User: The target is an HMA domain-containing protein from Sphingobacteriaceae, and the binder is a nanobody, both numbered sequentially along the chain.

Target: MKSLKFWMAIATLPFISLSARAQFLKAEIQVSGLTCSMCQLATQKALKTIPFISDIKPDLNKNIYVVTFKKDQPVELDQIKSKIKGAGFSVSDLAVVFNFENQKIENNYHFKYGGNIYHFMNVPARTLDGQVKLSLLDKDFVPSAEFKKIAAQTTYPCYKSGYMGKERVYHVTI

Starting design: DVQLQASGGGSVQAGGSLRLSCVASQNIDGLGGMGWYRQVPGSQRERVALIIGPLPVYAGSVEGRFTISRDNAKNSIYLQMNNLKPEDSAVYYCRANSYDFYWGQGTQVTVSS

Co-folded model of the target and the binder:
């Protein structure tokens, strides 16, 4: 028998490539009621108080704020809304970029992440992998007239309340 | 990046109609919320129509008069505007939410009384 079997366990420490983890990366926020540069400054100051935001870039040509999230901190989207409201303004559009890890979805899929639920509305069945922009449809993340119209066209109690039991449910589309 | 170009604007009398078109540079099948926005100089842009999958949603000021639609085969969304009023005069833009925020150039709609 010709086999010298070295037990060379090549320690394949797997290079567990640090795949980009499933996480929120950034948001694009449109704010209503910004009629002056001091109003824009007040909004930016309010957003700077949010602990999970690392950077804020106003885009005056597009009338949005691009905020970058800190890594490894929980993102609470209601804090964004609340800080803008506390400054005297309203969110009229919010989109978030989330990094998915080979996540299958379909219409009405409930994605649990970070202690919250993200309900996919009116989406085709597909697999999400990598960076995907999600548009929020919830109360106070869209104009109130739009919220009322969506609420009238849906039968989901969690859309109107924003909750499923004690769990916060955000409603998103891609 | 998806680039969007709005067209089809023009001048009409009050009560008239226009159809706006928005052509994307890439396939829009599977894109998220797409919409039409308008802006009067000196004011913020406002959303007048949004289509979320098959679900259209309208601002109250245009409901019943405007119709948004999507044609994935032509990589386009449309805005049919009926019973136009002078307060509908604005530059109209289209947008898709699934990529980096991009407005493109708008198309002017002018409604005279």
């Amino acid at each position: 028998m010709k086999s010298l079997k070295f037990w060379m366990a090549i320690a394949t420490l797997p290079f567990i490539s640090l795949s980009a983890r499933a996480q929120f990366l950034k948001a694009e926020i449109q704010v209503s009621g910004l009629t002056c540069s001091m109003c824009q400054l007040a909004t930016q100051k309010a957003l700077k108080t949010i602990p999970f935001i690392s950077d804020i870039k106003p885009d005056l040509n597009k009338n949005i704020y691009v905020v970058t999230f800190k890594k490894d901190q929980p993102v609470e989207l209601d804090q964004i809304k609340s800080k803008i409201k506390g400054a005297g303004f309203s969110v009229s559009d919010l989109a978030v970029v989330f990094n998915f890890e080979n996540q299958k979805i379909e219409n009405n899929y409930h994605f649990k992440y970070g202690g919250n639920i993200y309900h996919f509305m009116n989406v085709p069945a597909r697999t999400l992998d990598g960076q995907v922009k999600l548009s929020l449809l919830d109360k106070d993340f869209v104009p109130s007239a739009e919220f009322k119209k969506i609420a009238a066209q849906t039968t989901y109690p969690c859309y109107k309340s924003g909750y499923m039991g004690k769990e916060r449910v955000y409603h998103v589309t891609i | 990046d998806v680039q969007l170009q709005a067209s089809g604007g023009g001048s009409v009398q009050a009560g008239g109609s226009l159809r706006l078109s928005c052509v994307a540079s890439q396939n829009i099948d599977g894109l998220g919320g797409m919409g039409w926005y308008r802006q009067v100089p000196g004011s913020q842009r406002e959303r007048v129509a949004l289509i979320i999958g098959p679900l259209p949603v309208y601002a109250g000021s245009v409901e019943g008069r405007f119709t948004i639609s999507r044609d994935n085969a032509k990589n386009s969304i449309y805005l049919q505007m009926n019973n136009l009023k002078p307060e509908d005069s604005a530059v109209y833009y289209c947008r898709a939410n699934s990529y980096d925020f991009y407005w493109g150039q708008g198309t002017q709609v002018t409604v005279s009384s």

How does the nanobody sit?

Reply: Its CDR1 backbone hydrogen-bonds to the target's Arg126 and final residue, Ile174. CDR2 packs against target Leu137, Thr173 and the helix carrying Ile150, while CDR3 meets the strand at target Lys133. The framework contributes too, with Arg47 forming salt bridges to target Asp93 and Glu146. Every structure and effect here comes from computer prediction, not measurement.

User: Is binding better with methionine in place of the binder's Leu31, leucine in place of Ile52 and glycine in place of Tyr99?

Reply: Better, yes, and by a large predicted margin. In CDR2, Leu52 keeps isoleucine's packing on target Leu137 and Thr173 and adds Asn122 and Ile150, perhaps because it branches farther from the backbone. Gly99 in CDR3 still bonds to target Lys133 through its backbone, and Met31 in CDR1 has no lasting contact. No mutation can take sole credit. This variant becomes the parent sequence.

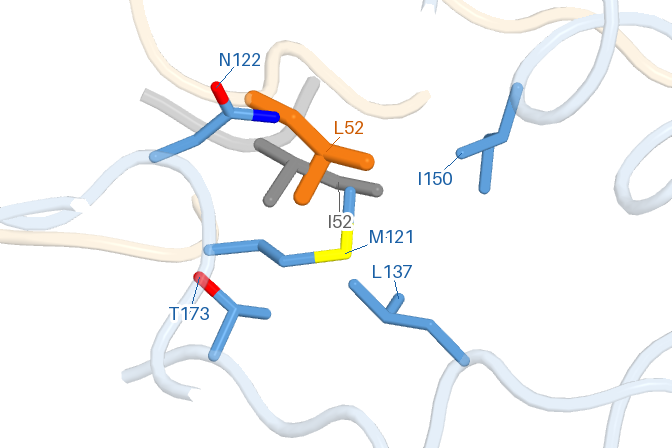
Leucine in place of Ile52 near target Asn122, Leu137, Ile150 and Thr173, with the old side chain gray, the new one orange and the target's residues blue. Dashes in these pictures mark polar contacts in a single prediction; only those that persist from model to model count as bonds in the text.

User: What is the net effect of aspartate in place of Asn97 and leucine in place of Gly99?

Reply: A large net loss in predicted binding, with no reliable pose, so the parent sequence stays. Asn97 in CDR3 hydrogen-bonds to the target's Lys133 backbone and packs on Ile174. Aspartate lacks that amide donor, which may matter, though Leu99 could also be responsible.

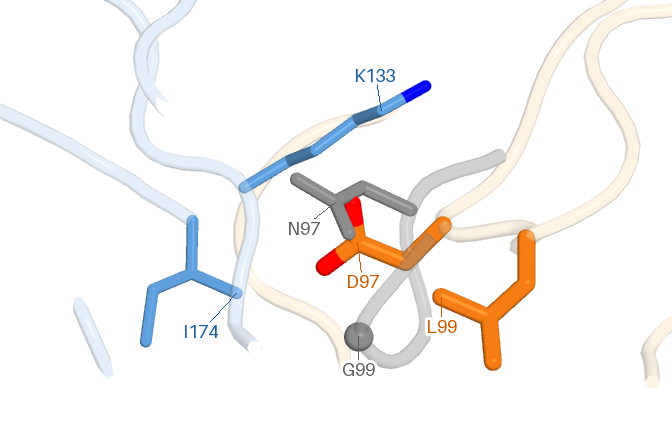
Aspartate in place of Asn97 and leucine in place of Gly99, laid onto the earlier pose by target Lys133 and Ile174.

User: Could methionine in place of Leu52, isoleucine in place of Gly99 and glycine in place of Asp100 give a tighter hold?

Reply: No, a much looser hold is predicted, and the binder's placement becomes uncertain. Glycine cannot make Asp100's salt bridge to target Lys133, and flexible methionine may fit leucine's patch less well, but the effects cannot be separated.

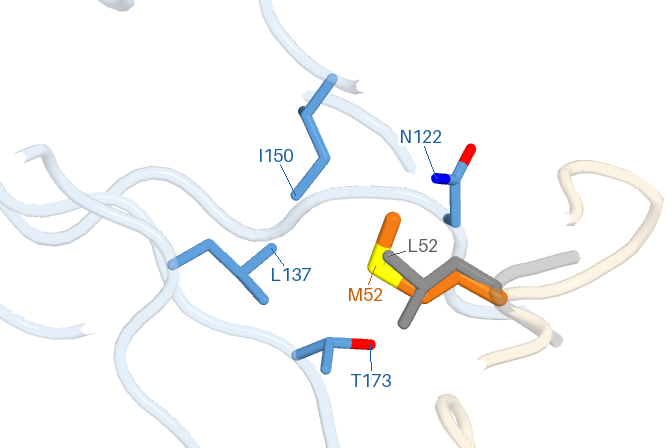
Methionine in place of Leu52, with target Asn122, Leu137, Ile150 and Thr173.

User: Gain, loss or no change from isoleucine in place of Leu52 and threonine in place of Asp100?

Reply: A predicted loss. Ile52 no longer packs on target Ile150, and neutral Thr100 only grazes target Lys133. A new salt bridge from binder Arg95 to target Asp93 apparently fails to compensate.

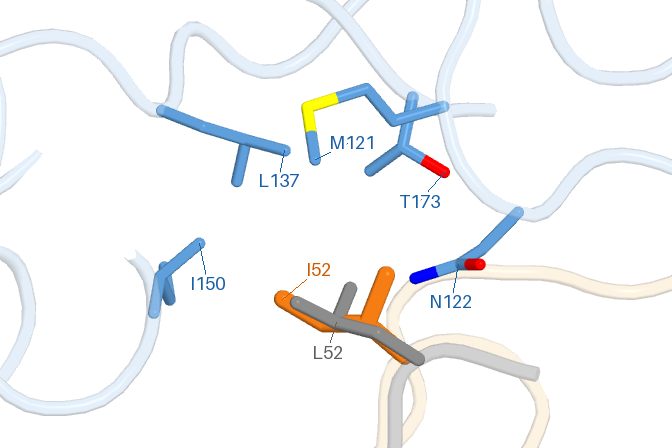
Isoleucine in place of Leu52, among target Asn122, Leu137, Ile150 and Thr173.

User: Is binding better with asparagine in place of both Asp100 and Phe101?

Reply: No, it is predicted to be far worse, without a dependable pose. CDR3 gives up both the charge that pairs with target Lys133 and the ring that lies on target Ala95 and Lys133. Small neutral amides probably replace neither.

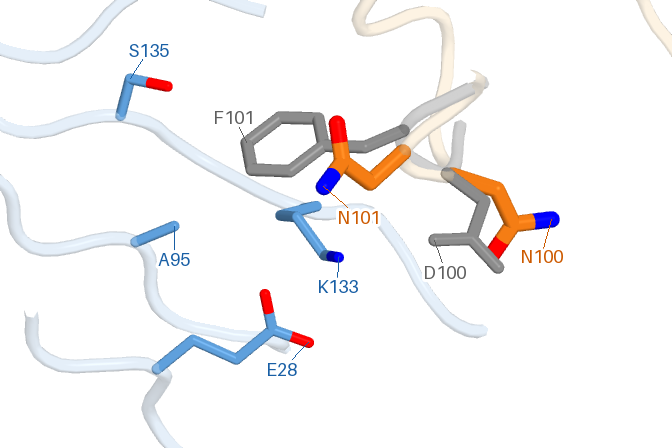
Asparagine in place of Asp100 and Phe101, near target Ala95 and Lys133.

User: What is the net effect of histidine in place of Arg95?

Reply: A large net loss in modelled binding. At the base of CDR3, Arg95 only brushes target Asp93 and Ser135, and histidine makes no stable contact. Binder Asn97 trades its bond to the target's Lys133 backbone for one to Ser135, and binder Tyr37 gains one to Asp93. Arginine's long, positive side chain may support the local arrangement, but these shifts hardly explain so large a drop.

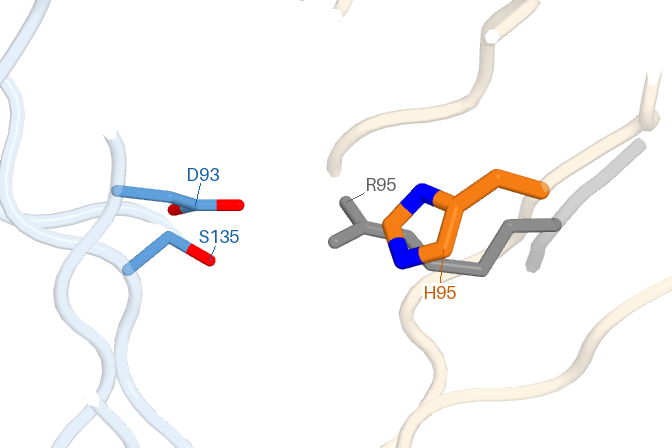
Histidine in place of Arg95, near target Asp93 and Ser135.

User: Could phenylalanine in place of both Gly30 and Asn97, plus glutamate in place of Asp100, tighten the hold?

Reply: No, the expected hold is far looser, and no trustworthy pose emerges. Gly30's backbone bonds to target Arg126, and Asn97 sits against target Ile174, so rings may crowd either site. Glutamate keeps the negative charge but extends its reach.

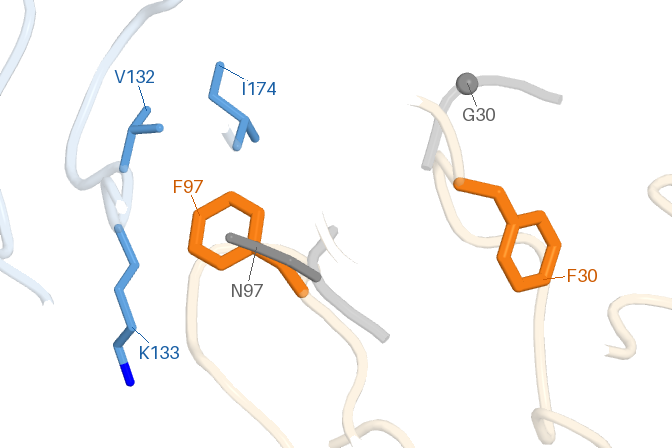
Phenylalanine in place of Gly30 and Asn97, with target Val132, Lys133 and Ile174.

User: Gain, loss or no change from threonine in place of Leu52, tryptophan in place of Val57 and serine in place of Asn97?

Reply: A large predicted loss. Thr52 hydrogen-bonds to target Asn122 but gives up leucine's packing. Trp57, also in CDR2, meets target Lys149 instead of Ile150, and Ser97 scarcely reaches target Ile174. Binder Gly33 loses its bond to Ile174 too. Reduced nonpolar packing is a plausible cause.

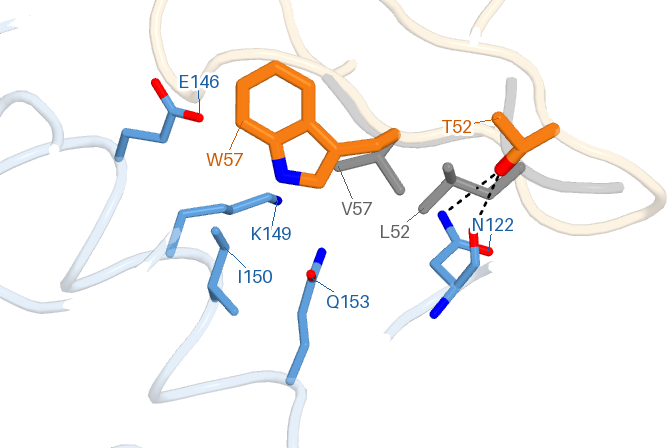
Threonine in place of Leu52 and tryptophan in place of Val57 near target Asn122, Glu146, Lys149 and Ile150, with the old binder laid onto the new pose.

User: Is binding better with aspartate in place of Ser98?

Reply: Better, yes, according to the prediction. Serine at this CDR3 position has no consistent partner, whereas aspartate forms a salt bridge with target Arg126. As this is the only mutation, the charge pairing is the likely reason. The variant becomes the parent sequence.

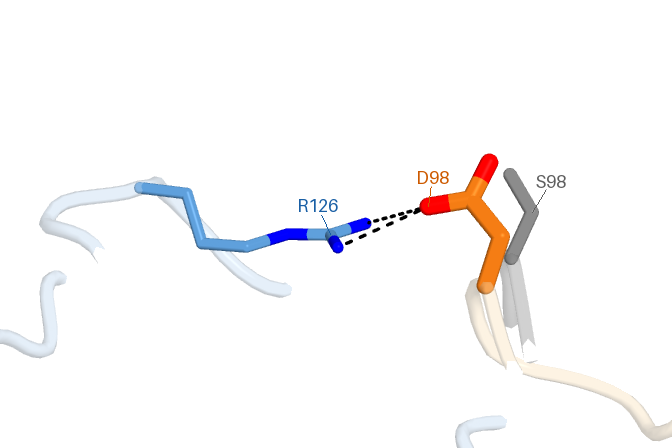
Aspartate in place of Ser98, beside target Arg126.

User: What is the net effect of tyrosine in place of Asp29, glutamine in place of Gly33 and lysine in place of Gly99?

Reply: Essentially no net effect is predicted, so the parent sequence stays. Tyr29 in CDR1 finds no regular partner. Gln33 exchanges the backbone bond to target Ile174 for a hydrogen bond to Ser135 and packing on Thr173. Lys99 keeps its backbone bond to target Lys133 and lies against Arg126 and Val132, while binder Leu52 loses a backbone bond to target Asn122. Gains and losses may cancel.

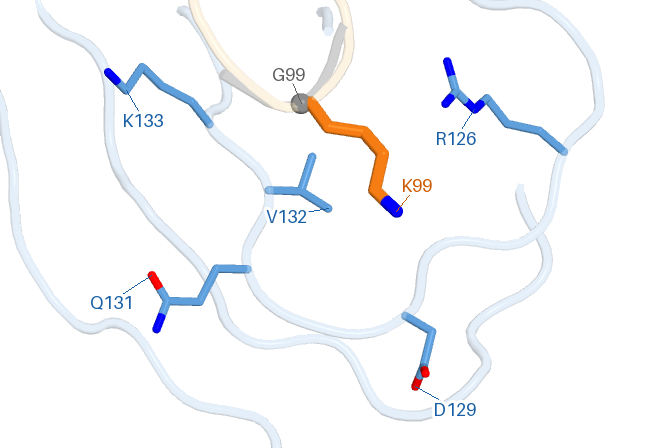
Lysine in place of Gly99, near target Arg126, Val132 and Lys133.

User: Could asparagine in place of Leu50 and lysine in place of Arg95 give a tighter hold?

Reply: No, a much looser one is predicted. Neither residue at CDR2 position 50 steadily touches the target, and Lys95 just skims target Asp93, so contacts explain little. Leu50 may support the binder's own structure, or position 95 may need more than a positive charge.

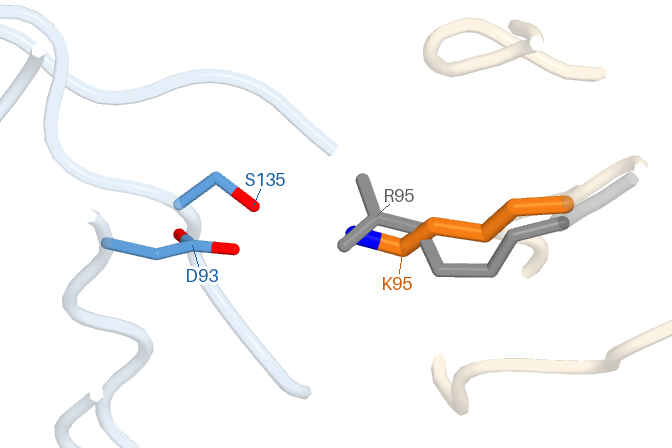
Lysine in place of Arg95, near target Asp93 and Ser135.

User: Gain, loss or no change from threonine in place of Gly32, valine in place of Leu52 and tryptophan in place of Asp98?

Reply: A loss, as modelled. Thr32 still bonds to the target's Ile174 backbone, but its CDR1 neighbors Gly30 and Gly33 lose their hydrogen bonds. Shorter Val52 hardly reaches target Leu137 and Ile150, and Trp98 rests on target Arg126 without a salt bridge. Any of these could contribute.

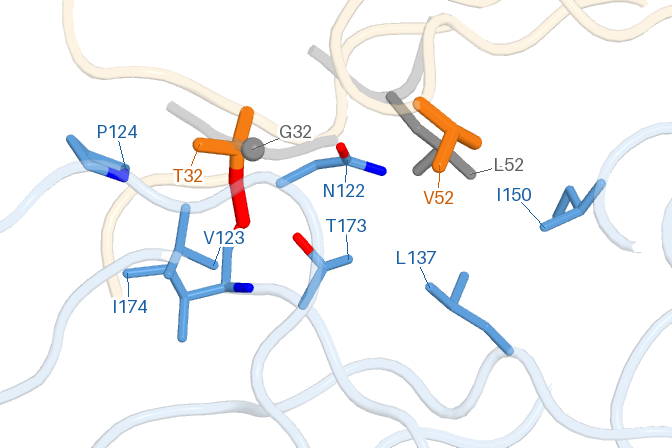
Threonine in place of Gly32 and valine in place of Leu52, with target Asn122, Leu137, Ile150 and Ile174.

User: Is binding better with serine in place of Gly32, tryptophan in place of Gly99 and glutamine in place of Asp100?

Reply: No, it is predicted to be worse. Ser32 adds contacts with target Val123 and Thr173, and Trp99 spreads over target Arg126, Leu128, Asp129 and Val132. However, Gln100 loses the salt bridge to target Lys133, and binder Gly33 and Leu52 lose backbone bonds. The extra packing seems not to offset those losses.

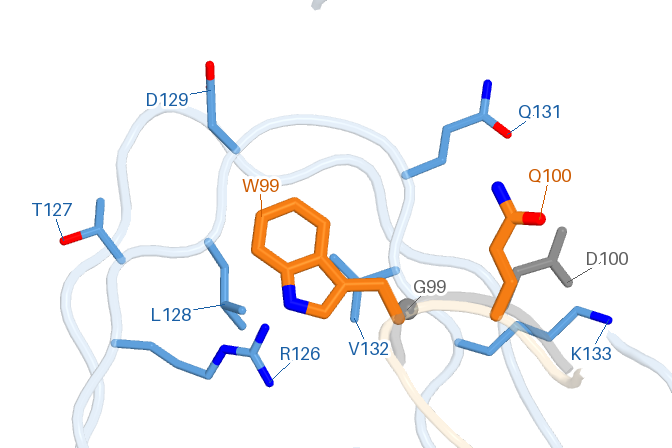
Tryptophan in place of Gly99 and glutamine in place of Asp100, near target Arg126, Leu128, Val132 and Lys133.

User: What is the net effect of proline in place of Gly32, lysine in place of Gly33 and arginine in place of Gly53?

Reply: A large net loss in predicted binding, with no settled pose. Gly32 and Gly33 both bond to the target's Ile174 backbone, and proline is rigid and has no backbone hydrogen to donate. The long new side chains might also crowd the interface, including where Gly53 in CDR2 approaches target Asn122.

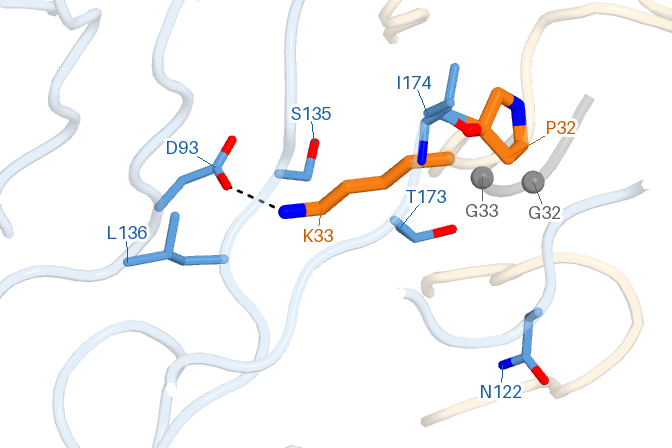
Proline in place of Gly32 and lysine in place of Gly33, near target Thr173 and Ile174.

User: Could leucine in place of Met31 and threonine in place of Gly33 tighten the hold?

Reply: Yes, a much tighter hold is predicted. Thr33 keeps the backbone bond to target Ile174, adds a side-chain hydrogen bond to that backbone, and packs on Thr173 and Ile174. Leu31 only brushes target Pro124 and Arg126. Threonine's hydroxyl and methyl groups look like the main contributors, although neither mutation appears alone. This becomes the parent sequence.

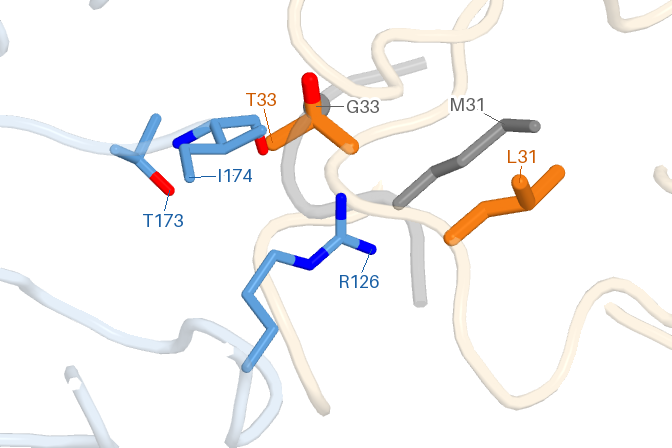
Leucine in place of Met31 and threonine in place of Gly33, with target Arg126, Thr173 and Ile174.

User: Gain, loss or no change from serine in place of Leu55 and isoleucine in place of Asn97?

Reply: A large predicted loss, leaving the pose in doubt. Leu55 in CDR2 covers Ile150 and Gln153 on the target's helix, which small, polar serine probably cannot do. Branched Ile97 may also fit poorly beside target Ile174.

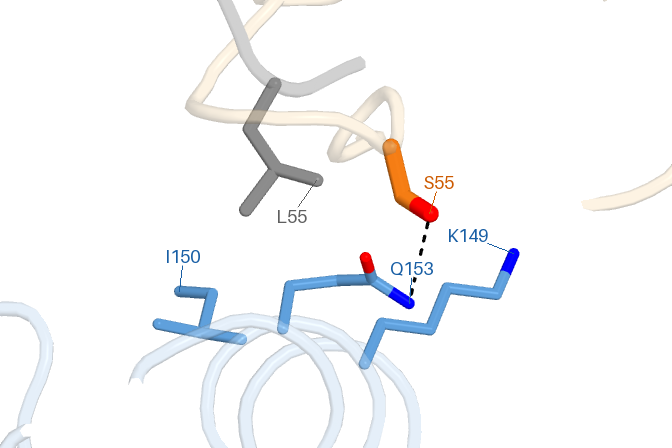
Serine in place of Leu55, near target Ile150 and Gln153.

User: Is binding better with alanine in place of Gly32 and leucine in place of Phe101?

Reply: No, it is expected to be far worse, with no convincing pose. Gly32 now touches the target only lightly, but its flexibility may help shape CDR1. Leucine, though nonpolar, lacks the flat ring that Phe101 lays on target Ala95 and Lys133. Either could be the cause.

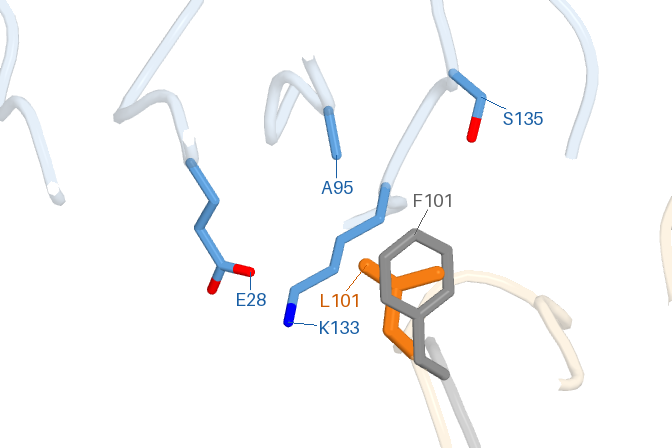
Leucine in place of Phe101, near target Ala95 and Lys133.

User: What is the net effect of phenylalanine in place of Tyr58 and glycine in place of Asp98?

Reply: No appreciable net effect is predicted, and the parent sequence stays. Either ring at CDR2 position 58 just grazes target Ala145 and Glu146. Gly98 loses the salt bridge to target Arg126, but binder Asn97 regains its bond to the target's Lys133 backbone, which may compensate.

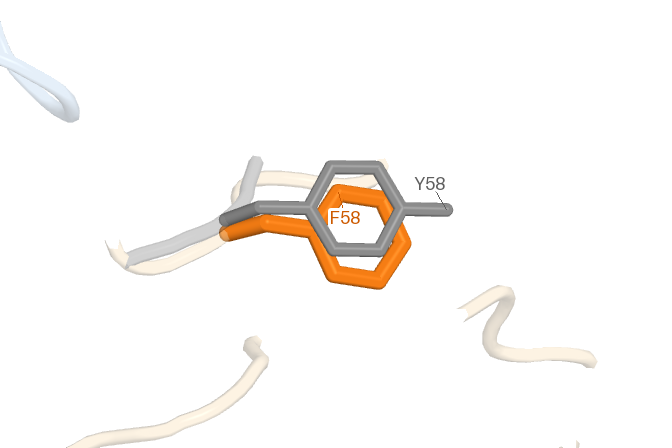
Phenylalanine in place of Tyr58, with no target residue close enough to be drawn.

User: Which design is best overall, and what does this target want from a binder?

Reply: The best carries Thr33, Leu52, Asp98 and Gly99, with position 31 back at leucine. It has a confidently modelled interface and is predicted to bind far better than the starting design.

Final design: DVQLQASGGGSVQAGGSLRLSCVASQNIDGLGTMGWYRQVPGSQRERVALILGPLPVYAGSVEGRFTISRDNAKNSIYLQMNNLKPEDSAVYYCRANDGDFYWGQGTQVTVSS

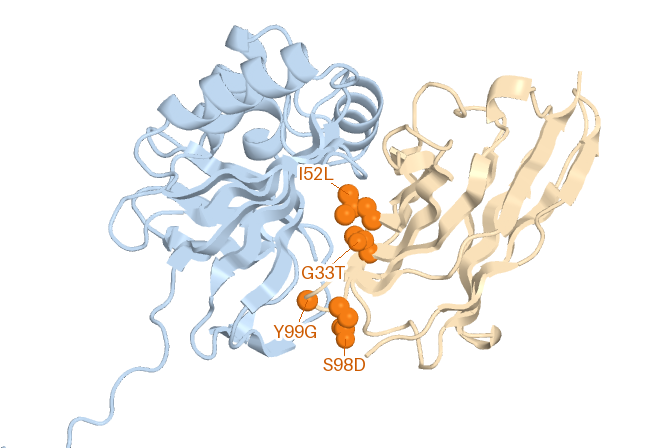
The whole final complex, with the target pale blue, the binder pale orange and the side chains that differ from the start as orange spheres.

In CDR1, the predictions favor a small hydrogen-bonding side chain, Thr33, against the target's last two residues, with glycines kept at 30 and 32. In CDR2, they favor nonpolar Leu52, Leu55 and Val57 around target Ile150. In CDR3, they favor Asn97 beside target Ile174, acidic Asp100 at Lys133 and aromatic Phe101 over Ala95. Asp98 helps opposite target Arg126 but appears dispensable in one later variant, and position 99 bonds through its backbone with several different side chains. Framework Gln44, Arg45 and Arg47 also contact the target, but no variant tests them.

The predictions argue against replacing Arg95, despite its slight contact, and against shortening Leu52, neutralizing Asp100 or removing Phe101's ring. Apart from histidine at 95, these warnings come from combined mutations, so each position's share remains uncertain.